Mutating a minibinder against an archaeal YkgJ family protein

The binder covers a surface of the target, an archaeal YkgJ family cysteine cluster protein, where a helix bearing leucines and arginines runs beside strands and loops. All structures and binding changes here are computed predictions, and none comes from the bench.

Target: MSISPSITNSCKGCTARCCRGLAVVLTIPEAKRMVKELGLAPEDFLEFTANVNSRETPHYPLLVQRQGTVEEYFIVLKRKRGVDCVFLQDDLACGIYPNRPHVCRLYPFDLGGKNVKKHALCPVKFEREEGTEKVAEQLRRELLEHGRLAREWHGKFGNEAPDIKRFGEYFGD

Starting binder: MKLKDLSIDQLYFLRTYISLYFSFGGPSEEDQSFEEQIEELKKDPEKVLEDLKEWFKDEIDDEDFEKIEELLNS

Structure prediction before any mutation:
């Protein structure tokens, strides 16, 4: 049935609470990898947004210094019909399950893969599995690279609000 | 000293630290801004600076370290 034992509460057959209510935030390395692996144009499944639920938002934005403050923009999966992840299918399964973003593979655990998030929407009766820690370790490495790539981006484009077409042009193919 | 006085590199050193720090059981405050999270780091600036030196050893220079130290102690 399942090839990945890292998710004891299989997303197959669940009510898809996180796919319907949360922003799915990606690092720059992850967004680049997904564009390549899925063979989709970035603008078909990604967007930048400043509007994420802070309660469940992973903390790896692109920063914009503007008007004396620092604003945060996040790379997220697009939504359809207002709130649903673009990849959520009618049977509530994930259309890209083997290629899910790190946060989807870690949820409801924090970025370290050790503790359930304070306000997780998923049932809290998860036990951590060996695969969960490997995902968390990869995300930690990608977070450092995300910062490096984001600084590279700012060197090219300055402190402008980012957009997905420019992302695709700069980081694409 | 304010966040706006930091370079983008310095901001990213701190922002990456915050992402890792709060992920490992740091205070979880709903609707915390980047500035509010910096205020939390000011409670133990020596620890933050030590960690930044370790994590960004090959990237953070003396000027970056001094500016971040100044911010955290402000």
């Amino acid at each position: 049935m399942s090839i990945s034992p890292s998710i004891t509460n299989s997303c197959k057959g669940c009510t898809a609470r996180c796919c319907r209510g949360l922003a799915v935030v990606l690092t720059i390395p992850e967004a680049k990898r997904m564009v390549k692996e899925l063979g989709l144009a970035p603008e078909d499944f990604l967007e930048f947004t400043a509007n994420v639920n802070s309660r469940e938002t992973p903390h790896y934005p692109l920063l914009v210094q503007r008007q004396g403050t620092v604003e945060e923009y996040f790379i997220v999966l697009k939504r359809k019909r207002g709130v649903d992840c673009v990849f959520l299918q009618d049977d509530l399964a994930c259309g890209i399950y083997p290629n899910r973003p790190h946060v989807c593979r870690l949820y409801p655990f924090d970025l370290g893969g050790k503790n359930v998030k304070k306000h997780a929407l998923c049932p809290v009766k998860f036990e951590r599995e060996e695969g969960t820690e490997k995902v968390a370790e990869q995300l930690r490495r990608e977070l450092l690279e995300h910062g490096r790539l984001a600084r590279e981006w700012h060197g090219k484009f300055g402190n402008e609000a980012p957009d997905i077409k420019r992302f695709g042009e700069y980081f694409g193919d | 000293m304010k966040l706006k006085d930091l370079s983008i590199d310095q901001l990213y050193f701190l922002r990456t630290y915050i992402s890792l720090y709060f992920s490992f059981g740091g205070p979880s405050e709903e609707d915390q801004s980047f500035e509010e999270q910096i205020e939390e780091l000011k409670k133990d600036p020596e620890k933050v600076l030590e960690d930044l030196k370790e994590w960004f050893k090959d990237e953070i220079d003396d000027e970056d370290f001094e500016k971040i130290e100044e911010l955290l102690n402000s």

The binder's first helix makes most of the contacts, with its Y12 against target L62, L63, A150, R151 and H154. Each variant is built on and compared with the template, the best design so far. Mutations always refer to the binder.

The first variant is K2E/S23N. K2 has no steady contact, and S23 rests on target L111. If these mutations are applied, predicted binding stays about flat. E2 is also free of the target and N23 keeps the L111 contact, so little changes locally. The template stays.

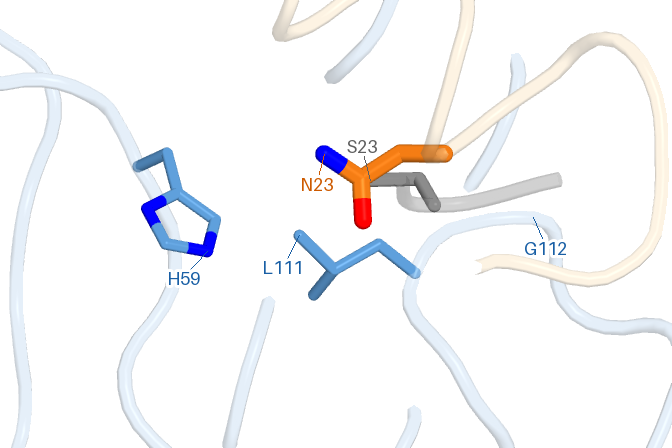
S23N near target H59, L111 and G112, with the old side chain gray, the new one orange and target residues blue. The close-ups each come from a single predicted structure, whose polar contacts are dashed; a bond that most other predictions lack is treated as absent in the text.

In T16I/Q37L, the threonine lies against target L144 and the glutamine grazes target H59. With this pair, modelled binding comes out stronger, and the variant becomes the template. I16 spans target L143, L144 and G147, while L37 has no steady partner. Exchanging a hydroxyl for a larger nonpolar branch plausibly suits this greasy patch, although neither mutation is tested alone.

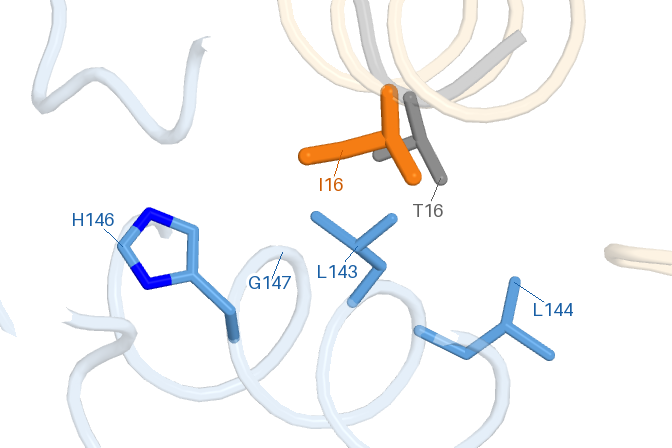
T16I beside target L143, L144 and G147.

I8V/R15Y alters an isoleucine touching target H154 and an arginine that lies on target P61 and L63 and forms a salt bridge with E72. The prediction is a gain in affinity, and both mutations are carried forward. V8 touches target L63, Q65 and H154. Y15 covers target H59, P61 and L63 and hydrogen-bonds to E72, so its ring may improve packing while keeping a polar partner. The binder also shifts, and its D31 engages target R55 and K118.

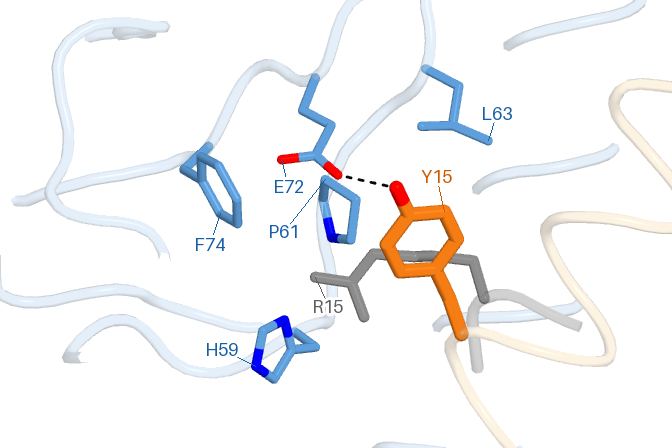
R15Y among target H59, P61, L63 and E72.

Next comes Y12L/D31Y/E59R. Y12 packs between the target's strand and helix and hydrogen-bonds to the L63 backbone. D31 bonds to target R55, K118 and H119, and binder E59 pairs with target R148 and R151. Due to these mutations, the modelled interaction is severely undermined, and no reliable placement emerges. Losing the tyrosine hydroxyl and two acids facing basic residues could explain this, but the effects cannot be separated.

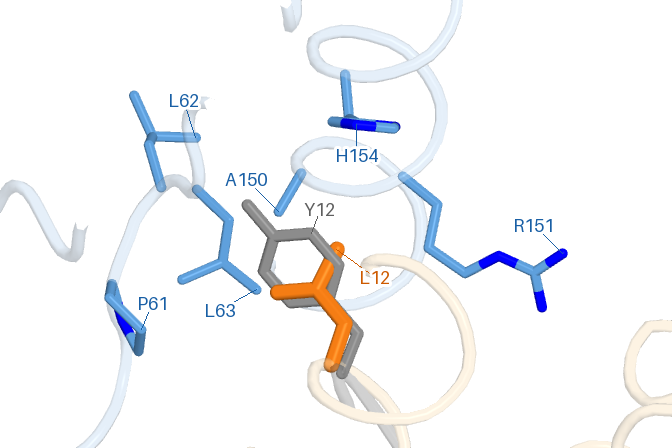
Y12L near target L62, L63, A150 and R151.

Y15R/I16T/S23N restores two starting residues, replacing the ring on target P61 and the isoleucine on L143, L144 and G147. It also changes the serine on target L111. When these go into the binder, predicted affinity falls sharply. R15 regains its salt bridge but misses target L63, T16 touches only L144, and N23 adds a hydrogen bond to H59. Polar bonds apparently do not repay the lost packing.

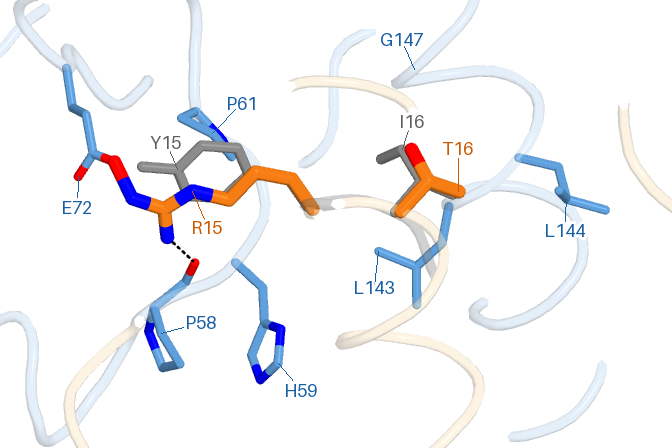
Y15R and I16T with target P61, E72, L143 and L144.

Y15R/E30D/Q32R changes that tyrosine together with two loop residues. E30 lies along target K117, K118 and H119, and Q32 skims target S54, R55 and H59. This variant shows reduced binding in the prediction. The binder shifts, R15 misses target H59, D30 only brushes S54, and R32 finds no partner. Aspartate may be too short to do the glutamate's job.

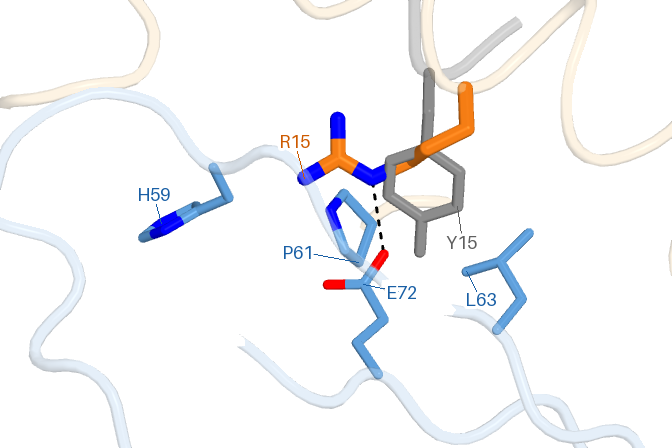
Y15R beside target H59, P61, L63 and E72.

E30Q/E36R/L37F involves the same glutamate, the E36 salt bridge to target R55, and L37, which now rests on target H59. If these mutations are made, predicted binding goes down. F37 still meets target H59, but Q30 only grazes R55 and R36 has no steady contact. Since Q30 keeps glutamate's length, charge probably matters too along these basic loops.

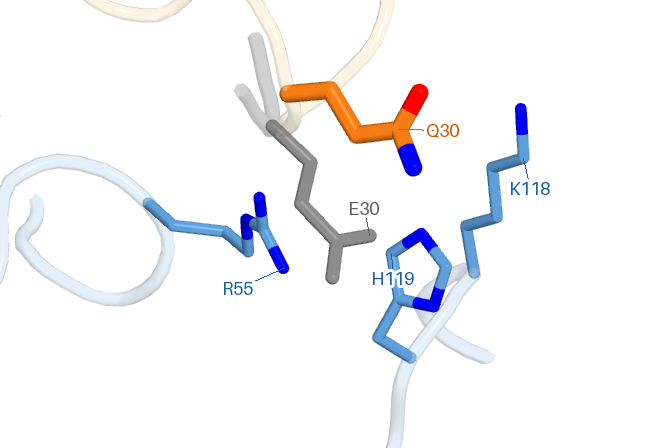
E30Q near target R55, K118 and H119, with the old binder laid onto the new pose.

Y15R/L20A/E59R replaces the ring on target P61, a leucine against target R140, L143 and L144, and the acid paired with target R148 and R151. With these changes, computed binding comes out far weaker, and the binder has no dependable position. Alanine presumably leaves a gap, while R59 would face like charges.

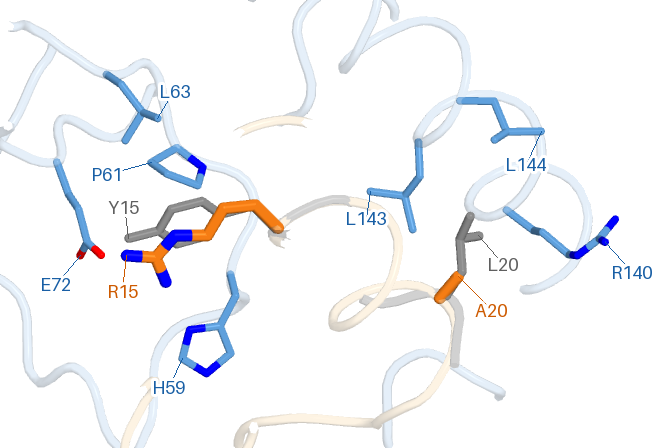
Y15R and L20A near target P61, E72, R140 and L143, with the variant laid onto the earlier design's pose.

In S23D/Q32L, the serine touches target L111 and forms a backbone hydrogen bond with G112, while the glutamine is marginal to the interface. The prediction is no real difference in affinity, so the template stays. D23 hydrogen-bonds to target H59 and the L111 backbone, and L32 remains marginal. Extra hydrogen bonds need not help, perhaps because they replace bonds to water.

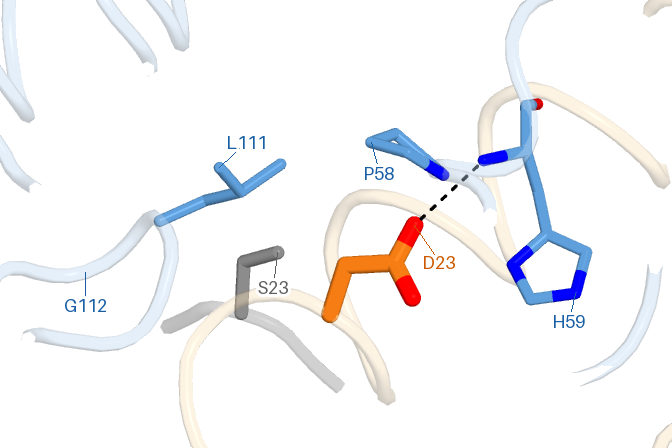
S23D among target H59, L111 and G112.

I16L/D31Y changes the isoleucine on target L143, L144 and G147 and the aspartate held by target R55, K118 and H119. Due to this pair, the predicted interaction is greatly weakened. L16 touches only target G147, and Y31 just brushes R55. Leucine is as large as isoleucine but branches farther out, so shape may matter, though the loss at position 31 could also account for the result.

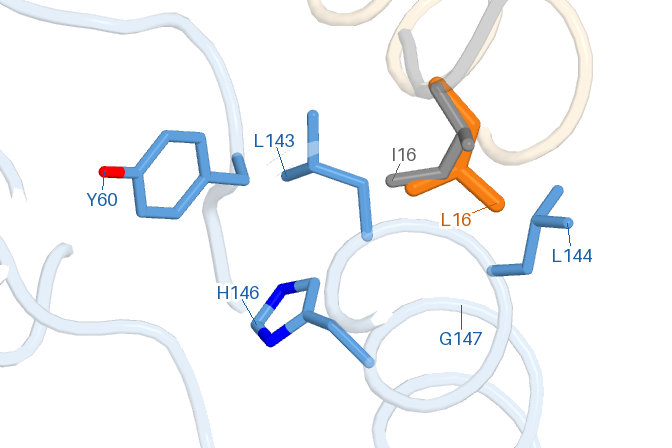
I16L beside target L143, L144 and G147.

S23H/F34L replaces the serine by target L111 and G112 and a phenylalanine that skims target H59. When both are introduced, modelled affinity falls. H23 keeps target L111 without the G112 backbone bond, L34 remains peripheral, and binder L37 leaves target H59. These small differences do not clearly explain the outcome.

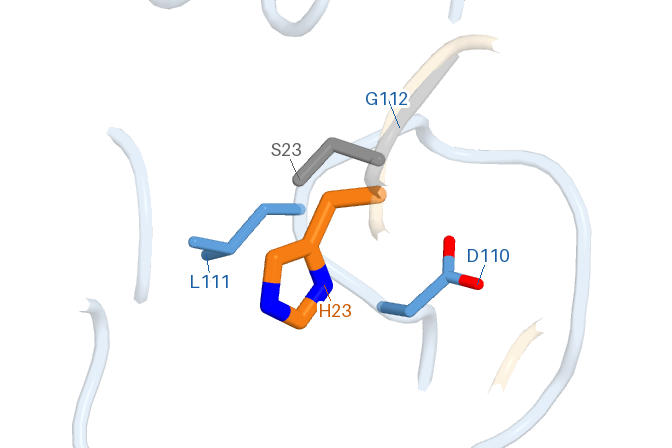
S23H near target D110, L111 and G112.

L20W/D31N/F56V alters the leucine on target R140, L143 and L144, the aspartate paired with target K118, and a phenylalanine on target L144. The variant shows much reduced binding in the model. W20 retains only target R140, N31 merely rests on R55, and V56 hardly reaches L144. Poorer coverage of the target's leucines and the missing salt bridge probably both contribute.

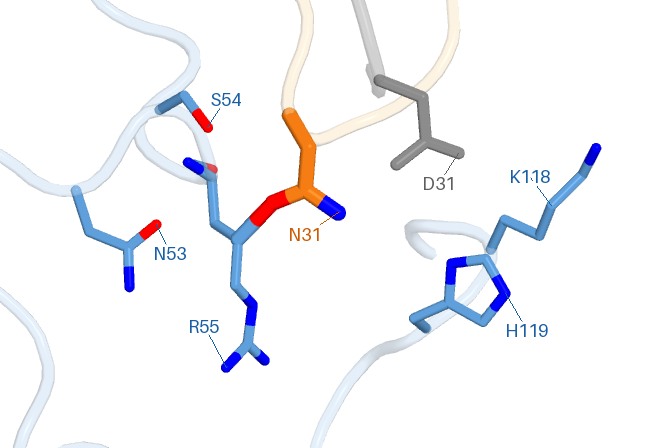
D31N near target R55, K118 and H119.

S23N/Q32M/S33D changes the serine on target L111 and two loop residues that graze target S54, R55 and H59. If these mutations are applied, predicted binding goes up, and this variant becomes the template. N23 keeps target L111, M32 stays peripheral, and D33 settles against S54. Another acid near target R55 may help, but the contacts change little and no mutation can be singled out.

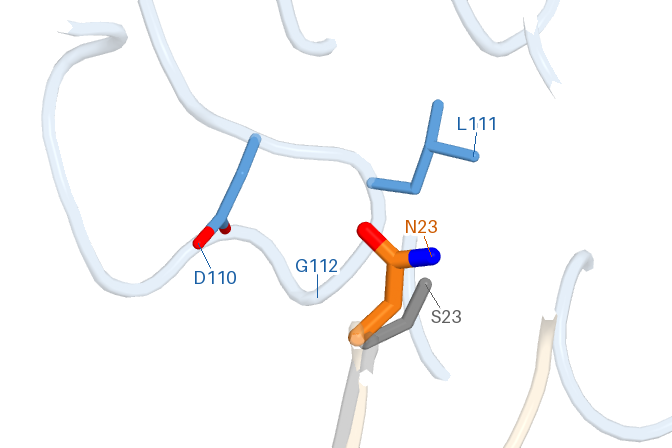
S23N beside target D110, L111 and G112.

In F13L/D31R, the phenylalanine lies on target R151 and the aspartate bonds to target R55, K118 and H119. With these mutations, binding is predicted to be weaker. L13 scarcely reaches target R151. R31 touches target H119 and forms a salt bridge with target E56, which seemingly fails to make up for the lost contacts.

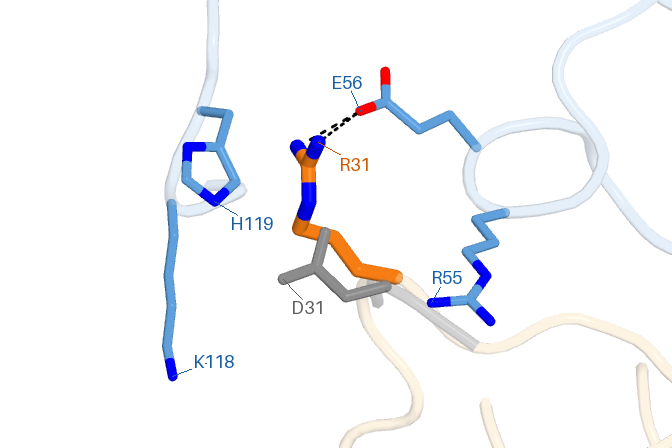
D31R among target R55, E56, K118 and H119.

I16F/F34L changes the isoleucine on target L143, L144 and G147 and the phenylalanine skimming target H59 and E72. The prediction is a large loss in affinity. F16 meets target Y60, H146 and G147 instead of the two leucines, while L34 stays peripheral. The ring probably fits this site poorly, although F34L also appears in an earlier variant predicted to be weaker.

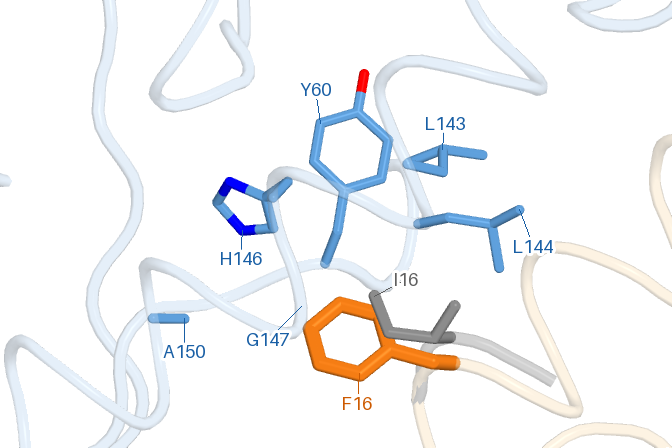
I16F near target Y60, L143, H146 and G147.

Y15W/I16S/D33L replaces the tyrosine bonded to target E72, the same isoleucine, and the aspartate on target S54. Due to these changes, the modelled interaction is badly undermined. W15 packs broadly but loses the hydrogen bond, S16 only grazes target G147, and L33 touches S54 and R55. Once again, uncovering the target's leucines is a likely cause.

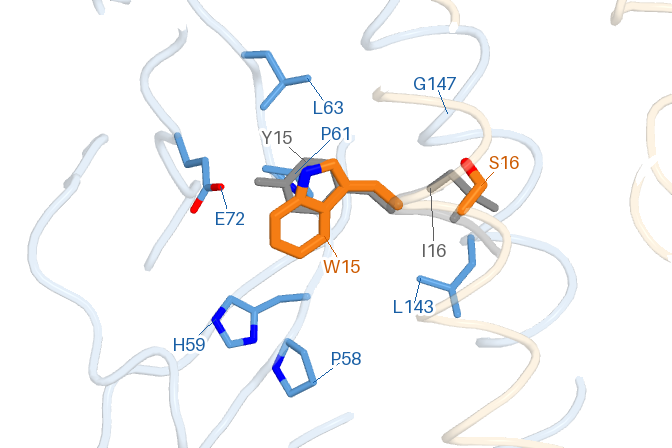
Y15W and I16S with target P61, L63, E72 and G147.

The best design overall is the S23N/Q32M/S33D variant, which also carries I8V, R15Y, T16I and Q37L. It is predicted to bind far better than the starting binder, with a confidently modelled interface.

Final binder: MKLKDLSVDQLYFLYIYISLYFNFGGPSEEDMDFEELIEELKKDPEKVLEDLKEWFKDEIDDEDFEKIEELLNS

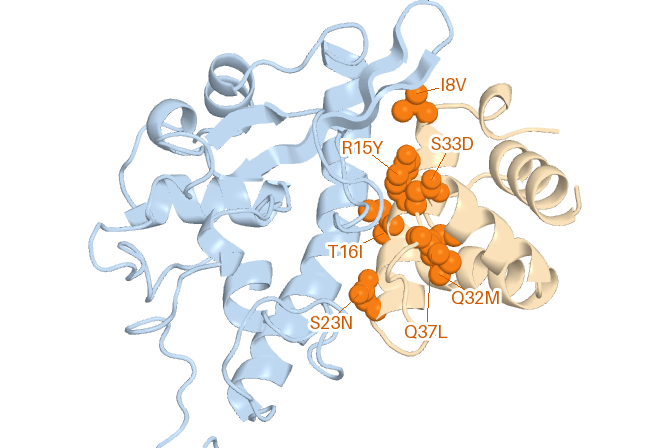
The final complex, with the target pale blue, the binder pale orange and side chains that differ from the start as orange spheres.

For this target, the predictions favor a helix with closely fitted nonpolar and aromatic side chains. Binder I16 and L20, supported by F56, cover target L143 and L144. Tyrosines at 12 and 15 combine packing with hydrogen bonds to the target's L63 backbone and E72, and F13 lies on target R151. Around this core, the predictions favor acids: binder E30, D31 and E36 by the target's basic loops, and E59 by target R148 and R151. Position 23 accepts small polar residues, and position 32 contributes little contact. Because the mutations come in groups, these preferences are inferences. They argue against smaller, bulkier or differently branched residues at 16 and 20, arginine at 15, and neutralizing or reversing the acids that face the target's positive charges.